The target is an ASCH domain-containing protein from Hymenobacter, or possibly one domain of it. Its binding site spans helices, strands and loops, and mixes phenylalanines and alanines with polar and charged residues.

Target sequence: MVLGFNEAFIPAIVAGTKIHTIRAGQRWQAGVVAQFCARAQQPDCYEFWGPRPIVRVQAVELTATELRIDGRRLEPAELLALAQADGFAVAAELLAFFADQPLPFHAQLLHWTDHRY

Starting binder, a nanobody: EVQLLESGGGEVQPGGSLRLSCAASGFTFSTGFMSWYRQAPGKQREWVSHIGPSGYTNYAESVKGRFTISRDNAKNTLYLQMSSLRAEDTAVYYCARLEREGDDYYDVWGQGTLVTVKP

A model of the two together, with the target as the first chain:
């Protein structure tokens, strides 16, 4: 399956500082091989990293006041850690990234490392 | 409709400076995730810099320490301050806004502005 990324995230992905991604809906499953692509759904789409399995999928729920992973509310320090591991500077940037979604926003946290929350 | 209009390109000597601007319209600029890209003659387009809505910035290694991305939300304008310019910085520079469609991410591009650093 194609997993598309904005090119601004590529340095962090390759460096190992971005280790997961949040995707709306429920279409991903653990064990699915992801093709890491830039400019997905465009004629100049390209793979920037070798294909690898999604090793873990955790449920995400975002409300006006909190983010939950697998039904558990994240404490502020853990939310900051999640945001930074997802390639954002701070939790507020992660929340802003999804601010145009109807709340509650339901998504999946896709891991390509053994990390979990 | 998202519109991005770059300006400020031109000719400059090695070691010189330029400031690029990108006038944005058709979206809420203050919540936009914005980038600069460049494409040198005969090369693939490459990412240069990124700025988030909170003001956090990131840079390609080739420009780190020489280029500064910034934004003015009151003017709906993105900037790229370039200094210590080198011949390899010669390129068309593009402003871009991060878009989402479904669960995919892509950029909406401006027309570009040409920067020429004389050899």
């Amino acid at each position: 399956m194609v997993l598309g990324f904005n090119e601004a995230f590529i340095p962090a992905i390759v460096a190992g500082t971005k280790i997961h991604t949040i995707r709306a809906g429920q279409r991903w499953q653990a064990g699915v091989v992801a093709q890491f692509c830039a400019r997905a759904q465009q004629p100049d789409c390209y793979e920037f990293w070798g294909p690898r399995p999604i090793v873990r999928v955790q449920a995400v729920e975002l409300t006006a006041t909190e983010l939950r992973i697998d039904g558990r509310r994240l404490e502020p320090a853990e939310l900051l850690a999640l945001a930074q591991a997802d390639g954002f500077a701070v939790a507020a940037e992660l929340l802003a990234f999804f601010a145009d979604q109807p709340l509650p926003f339901h998504a999946q946290l896709l891991h390509w490392t053994d990390h979990r929350y | 409709e998202v519109q991005l209009l770059e300006s400020g390109g031109g000719e400059v000597q090695p070691g010189g400076s330029l400031r690029l601007s990108c006038a944005a319209s058709g979206f809420t600029f203050s919540t936009g995730f914005m980038s600069w890209y460049r494409q040198a003659p005969g090369k693939q387009r490459e990412w240069v810099s990124h700025i988030g809505p909170s003001g956090y910035t990131n840079y390609a290694e080739s420009v780190k320490g020489r280029f500064t991305i910034s934004r003015d939300n009151a003017k709906n304008t993105l900037y790229l301050q370039m200094s210590s310019l080198r011949a390899e910085d010669t390129a068309v520079y593009y402003c871009a806004r991060l878009e989402r469609e479904g669960d995919d991410y892509y950029d909406v591009w401006g027309q570009g502005t040409l920067v020429t650093v004389k050899p």

Numbering runs sequentially along each chain, not by an antibody scheme. All structures and binding changes here are computed, not measured. Each step makes a substitution in the parent, the best binder so far.

Problem: Binder Asp103, in CDR3, forms a salt bridge with target Arg27 and meets target Arg23 through packing and a backbone hydrogen bond. Does D103W leave predicted affinity intact?

Solution: No, predicted affinity drops, and the parent stays. The variant cannot be placed reliably on the target, so poor accommodation of the bulky ring is only a guess.

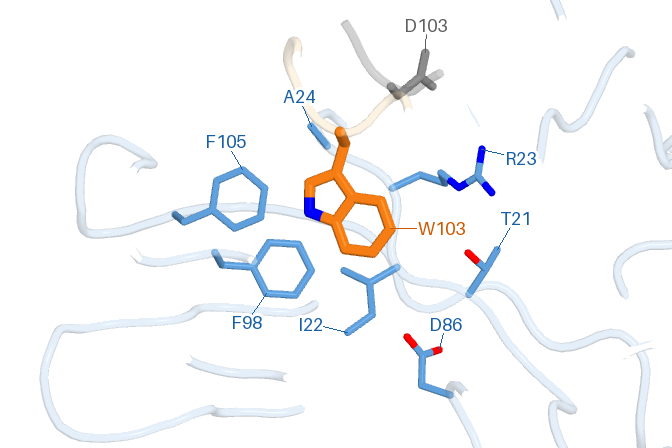
D103W, with the old side chain gray, the new one orange and target residues in blue, including Arg23, Ala24 and Phe98. Only one of the repeated predictions is pictured each time, with dashes for its possible hydrogen bonds; the text follows the consensus of the predictions, so the two can differ.

Problem: Binder Asn58, in CDR2, only grazes target Ala8. What is the call on N58F: keep, cut or indifferent?

Solution: Cut; modelled binding worsens. The complex is too uncertain to show new contacts, though phenylalanine may be too large here.

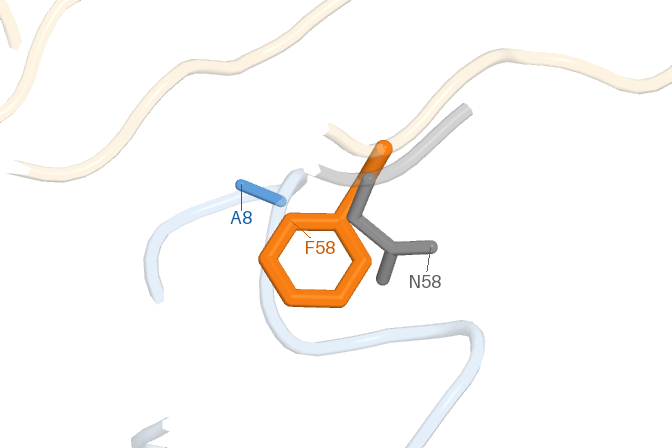
N58F beside target Ala8.

Problem: Binder Arg100, in CDR3, lies against target Phe97 and Phe98 and pairs with target Asp100. Does R100Y reduce predicted affinity?

Solution: No, predicted affinity increases, and R100Y is carried forward. Tyrosine gives up the salt bridge but keeps both phenylalanine contacts and reaches target Arg23, Ala24 and Phe105. It also makes backbone-mediated hydrogen bonds with target Ala24 and Gln101. An aromatic ring with a polar tip probably suits this partly nonpolar patch.

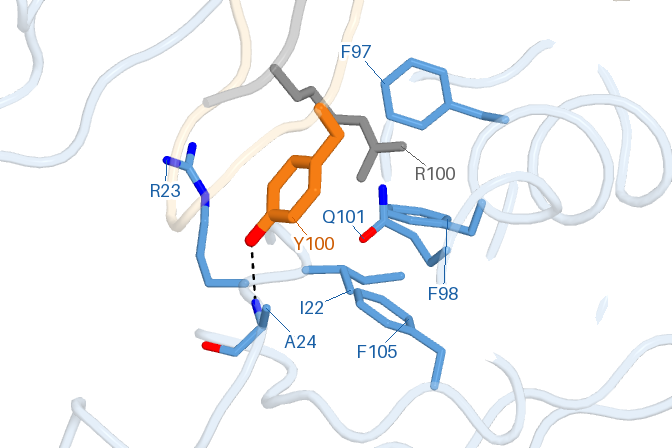
R100Y among target Arg23, Ala24, Phe97, Phe98, Gln101 and Phe105.

Problem: Binder Tyr100 now touches the target's phenylalanine cluster and the strand bearing Arg23 and Ala24. Which direction does computed binding move with Y100Q?

Solution: Sharply downward, so tyrosine stays. No dependable bound arrangement emerges. Glutamine can form hydrogen bonds but presumably cannot replace the ring's broad surface.

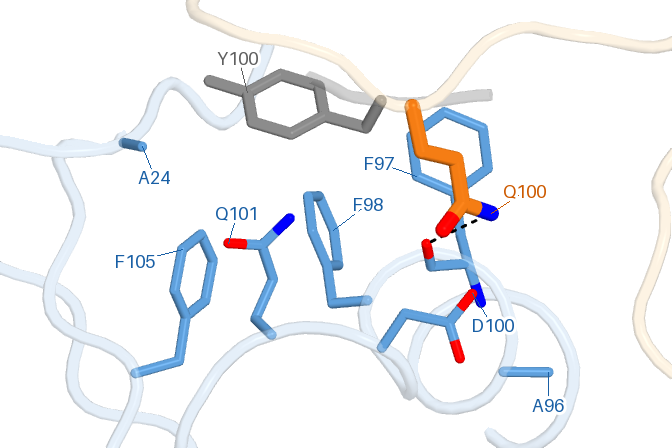
Y100Q with target Ala24, Phe97, Phe98 and Phe105.

Problem: Binder Leu98, in CDR3, rests on target Asn6, Phe9 and Phe97. If we introduce L98Y, should we expect improvement?

Solution: No, expect a decline; leucine is retained. Tyrosine touches the same residues, but binder Trp47 loses target Pro11 and binder Tyr105 loses target Phe98. The larger side chain may disturb the surrounding fit.

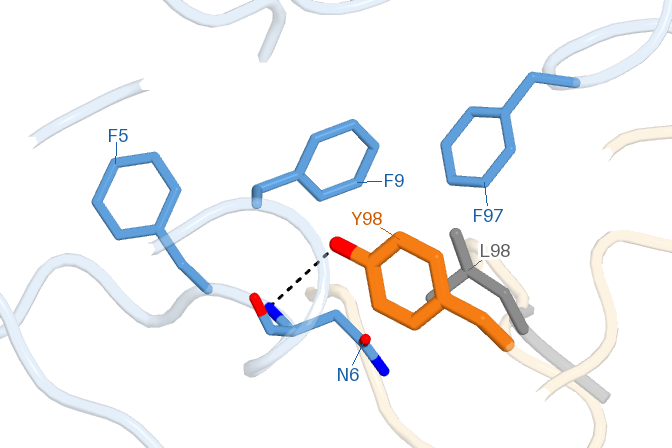
L98Y near target Phe5, Asn6, Phe9 and Phe97.

Problem: Binder Phe33, in CDR1, packs against target Phe88, Glu93 and Phe97. Suppose we are considering ordering F33T: is it predicted to bind better or worse than the parent?

Solution: Worse; predicted binding drops, and the parent stands. Threonine has no consistent target contact, and binder Ser54 loses a hydrogen bond to target Glu93. Threonine is probably too short to cover this patch.

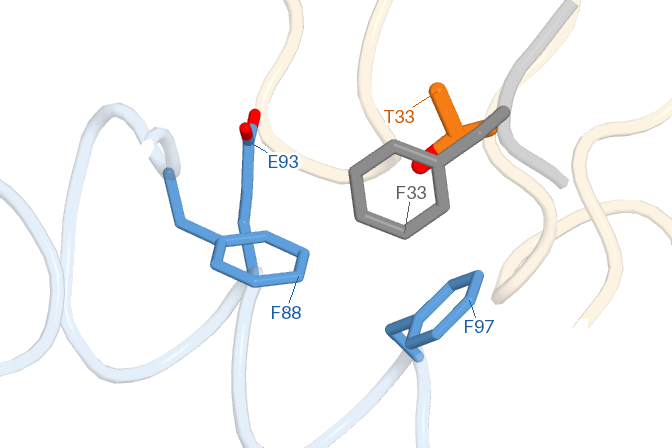
F33T facing target Phe88, Glu93 and Phe97.

Problem: Binder Tyr56, in CDR2, leans on target Ala89. Does Y56S leave modelled affinity intact?

Solution: Modelled affinity actually increases, so Y56S joins the parent. Serine hydrogen-bonds to target Glu93, while binder Asn58 gains a hydrogen bond to the backbone of target Ala8. A small polar residue may let CDR2 settle more comfortably.

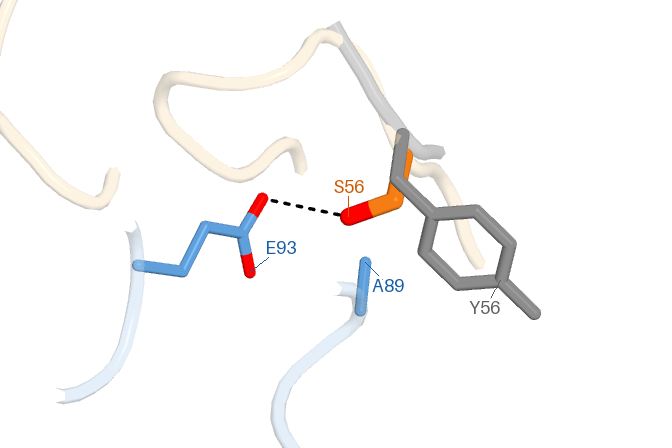
Y56S with target Ala89 and Glu93.

Problem: Binder Asn58 now hydrogen-bonds to the backbone of target Ala8. Keep, cut or indifferent on N58V?

Solution: Keep; predicted binding improves. Valine trades the hydrogen bond for contact with target Pro11. Given the decline with phenylalanine, a compact nonpolar group seems the better match for the proline ring.

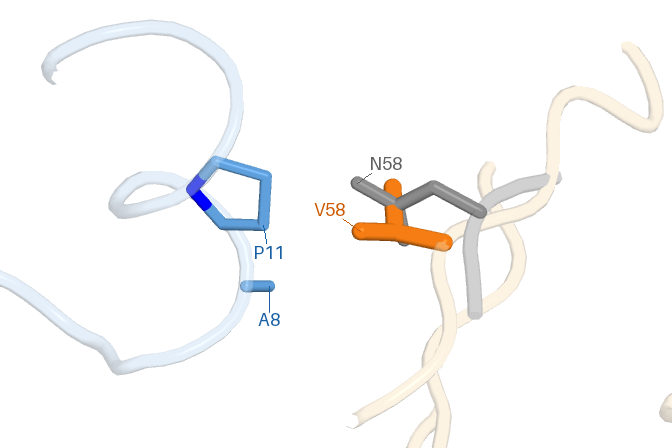
N58V beside target Ala8 and Pro11.

Problem: In this parent, binder Asp103 lies against target Arg27 and forms a salt bridge with it. Does D103G reduce computed affinity?

Solution: No, computed affinity seems steady, and the parent is unchanged. Glycine only skims target Arg23, Ala24 and Arg27, while binder Thr31 gains contact with target Ala96. The salt bridge appears dispensable, suggesting that tryptophan's earlier cost comes from bulk rather than lost charge.

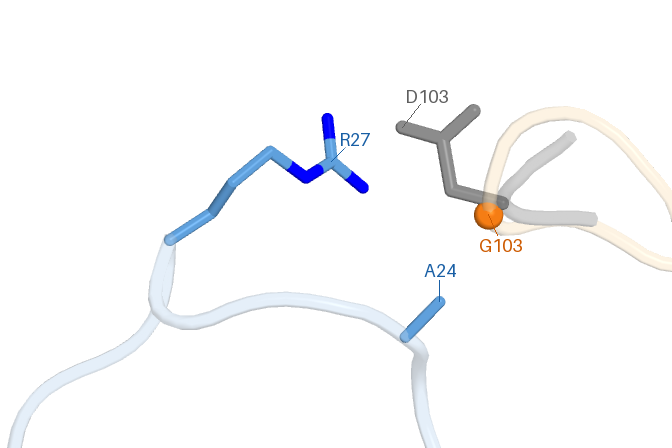
D103G near target Ala24 and Arg27.

Problem: Binder Gly52, in CDR2, makes marginal contact with target Glu93. Which way does predicted binding move with G52V?

Solution: Steeply downward, so glycine remains. Valine packs against target Glu93 and binder Tyr105 picks up target Phe5, gains that do not explain the decline. The loop may need glycine's small size or backbone freedom.

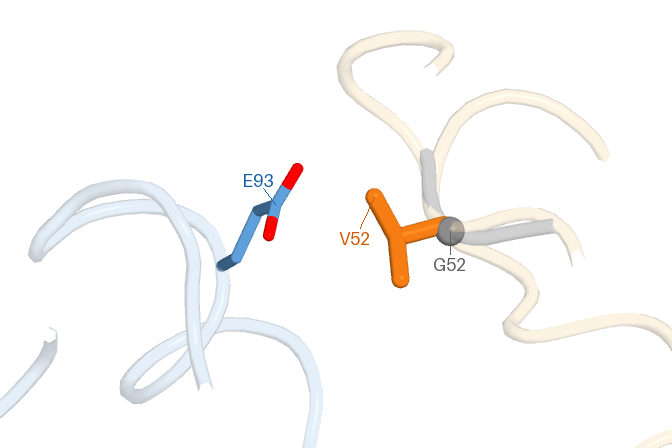
G52V next to target Glu93.

Problem: Binder Glu99, in CDR3, just brushes target Phe97. Should we expect E99T to improve the binder?

Solution: Yes, improvement is expected, and E99T is adopted. Threonine's own contact is equally faint. Elsewhere, binder Tyr105 gains target Gly4 and Phe5, and binder Asp103 loses its salt bridge to target Arg27. The benefit is probably indirect, perhaps through the shape of CDR3.

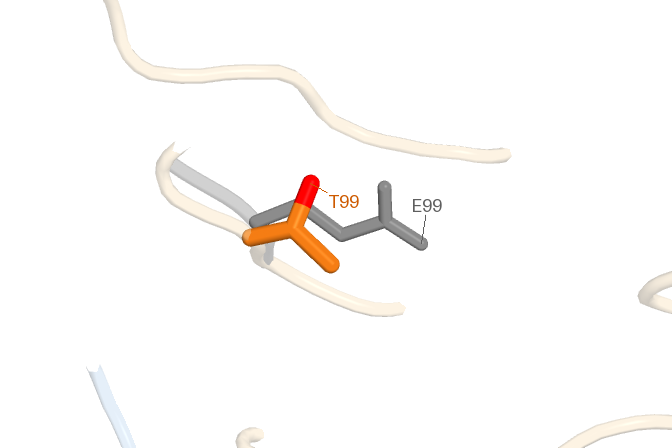
E99T, with no target residue close enough to be drawn.

Problem: Binder Phe33 now covers target Phe88, Glu93, Ala96 and Phe97. Before ordering F33N, should we expect it to bind better or worse than the parent?

Solution: Far worse; expected binding falls heavily, and phenylalanine stays. Asparagine holds on to target Phe97 alone. As with threonine, a smaller polar residue seems unable to replace the ring's packing.

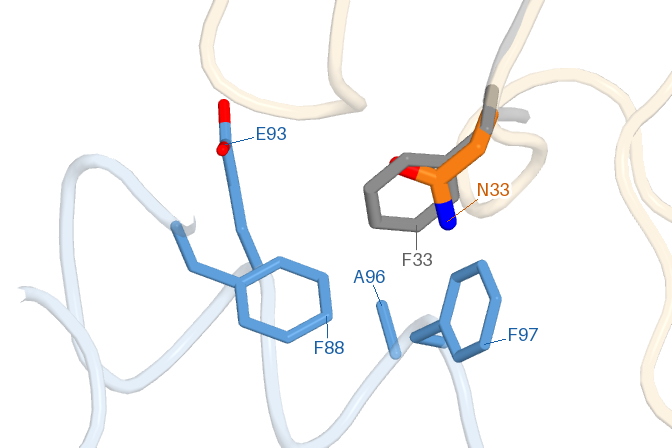
F33N facing target Phe88, Glu93, Ala96 and Phe97.

Problem: Binder Leu98 currently contacts target Asn6 and Phe97. Does L98W leave predicted affinity intact?

Solution: No, predicted affinity drops greatly, and the variant is set aside. Tryptophan adds target Phe9, but binder Phe33 loses target Ala96, binder Trp47 loses target Pro11, and binder Tyr37 switches its hydrogen bond from target Asn6 to Glu7. Despite other gains in CDR3, the large ring probably shifts its neighbours out of place, as tyrosine may do here too.

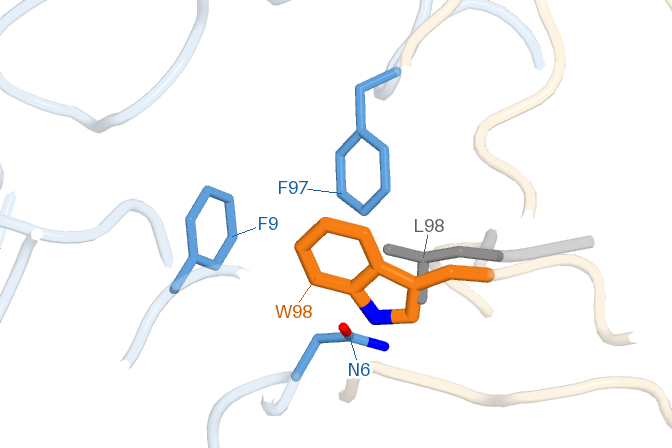
L98W among target Asn6, Phe9 and Phe97.

Problem: Binder Tyr105, in CDR3, spreads across target Gly4, Phe5, Asn6, Phe9, Arg23 and Phe97. What is the call on Y105V: keep, cut or indifferent?

Solution: Cut; computed binding worsens. Valine reaches only target Phe97, and binder Tyr100 exchanges target Arg23 for target Phe105. Spanning this surface likely takes a longer, broader side chain.

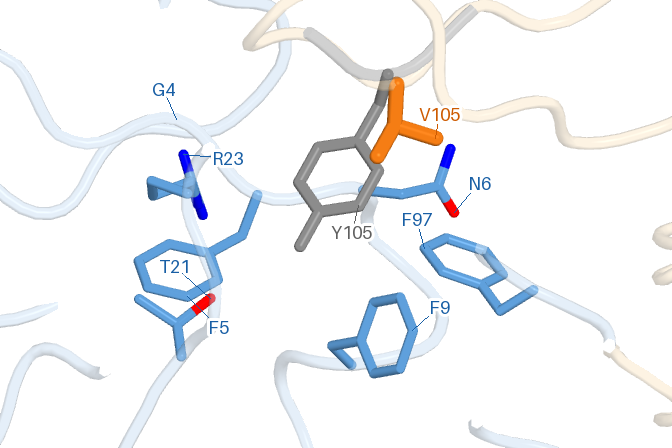
Y105V with target Gly4, Phe5, Asn6, Phe9, Arg23 and Phe97.

Problem: Binder Leu98 sits against both polar Asn6 and nonpolar Phe97 of the target. Does L98Q reduce modelled affinity?

Solution: Yes, modelled affinity decreases markedly, so leucine stays. Glutamine keeps both contacts and hydrogen-bonds to target Asn6, but binder Tyr37 loses its own bond to that residue and binder Tyr105 loses target Gly4. Burying a polar amide may cost more than the new bond repays.

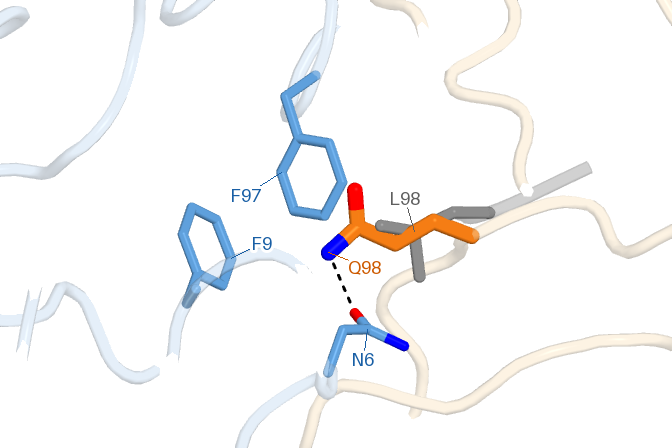
L98Q near target Asn6, Phe9 and Phe97.

Problem: Binder Ser54, in CDR2, nestles against target Glu93 and hydrogen-bonds to it through both backbone and side chain. Which direction does predicted binding move with S54M?

Solution: Downward, so serine is retained. Methionine makes only glancing contact with target Val90, Ala92 and Glu93. Binder Ser56 forms a hydrogen bond to that glutamate, but this apparently does not make up for the bonds lost.

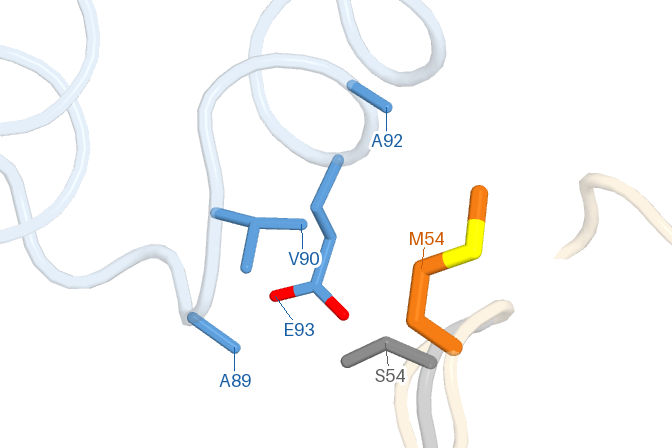
S54M beside target Ala89, Val90, Ala92 and Glu93.

Problem: Binder Pro53, in CDR2, rests against target Glu93. If we introduce P53R, should we expect improvement?

Solution: No, expect a large decline; the parent stands. Arginine contacts target Ala96 instead, and binder Tyr105 loses target Gly4. Although a positive charge might seem suited to a nearby glutamate, no salt bridge to it appears. Proline's compact, rigid ring probably helps shape the loop.

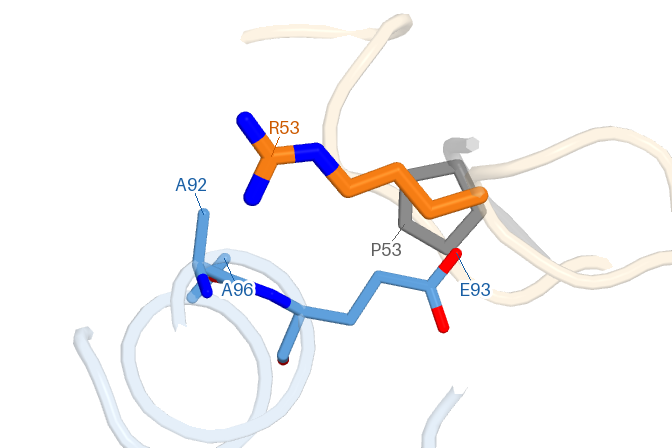
P53R with target Ala92, Glu93 and Ala96.

The best design overall carries Y56S/N58V/E99T/R100Y. It is predicted to bind far better than the starting nanobody, and its interface is modelled with confidence.

Final sequence: EVQLLESGGGEVQPGGSLRLSCAASGFTFSTGFMSWYRQAPGKQREWVSHIGPSGSTVYAESVKGRFTISRDNAKNTLYLQMSSLRAEDTAVYYCARLTYEGDDYYDVWGQGTLVTVKP

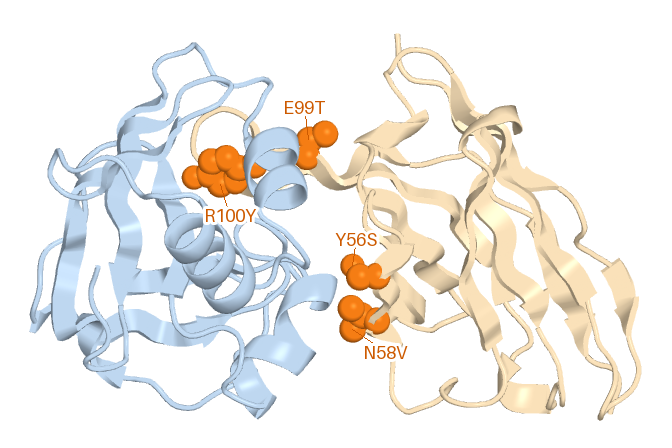
The whole final complex, with the target pale blue, the binder pale orange and side chains that differ from the start as orange spheres.

Against this target, the predictions favor aromatic and nonpolar packing around target Phe97, supplied by binder Phe33, Leu98, Tyr100 and Tyr105. Binder positions 33, 100 and 105 do best with aromatic rings, whereas position 98 prefers leucine to either a large ring or a polar amide. Beside this core, binder Tyr37 and Asp107 hydrogen-bond to target Asn6, and binder Trp47 covers target Glu7, Ala8 and Pro11, though no step tests these positions.

In the binder's CDR2, the predictions favor compact residues: Gly52, Pro53 and a hydrogen-bonding Ser54 at target Glu93, and Val58 against target Pro11. Serine is preferred to tyrosine at binder position 56, although its hydrogen bond does not persist in the final model. In CDR3, Thr99 seems to help indirectly, and position 103 does not appear to need its charge. The predictions argue against adding bulk at binder positions 52 to 54, placing large rings at 58, 98 or 103, and shrinking the core aromatic residues.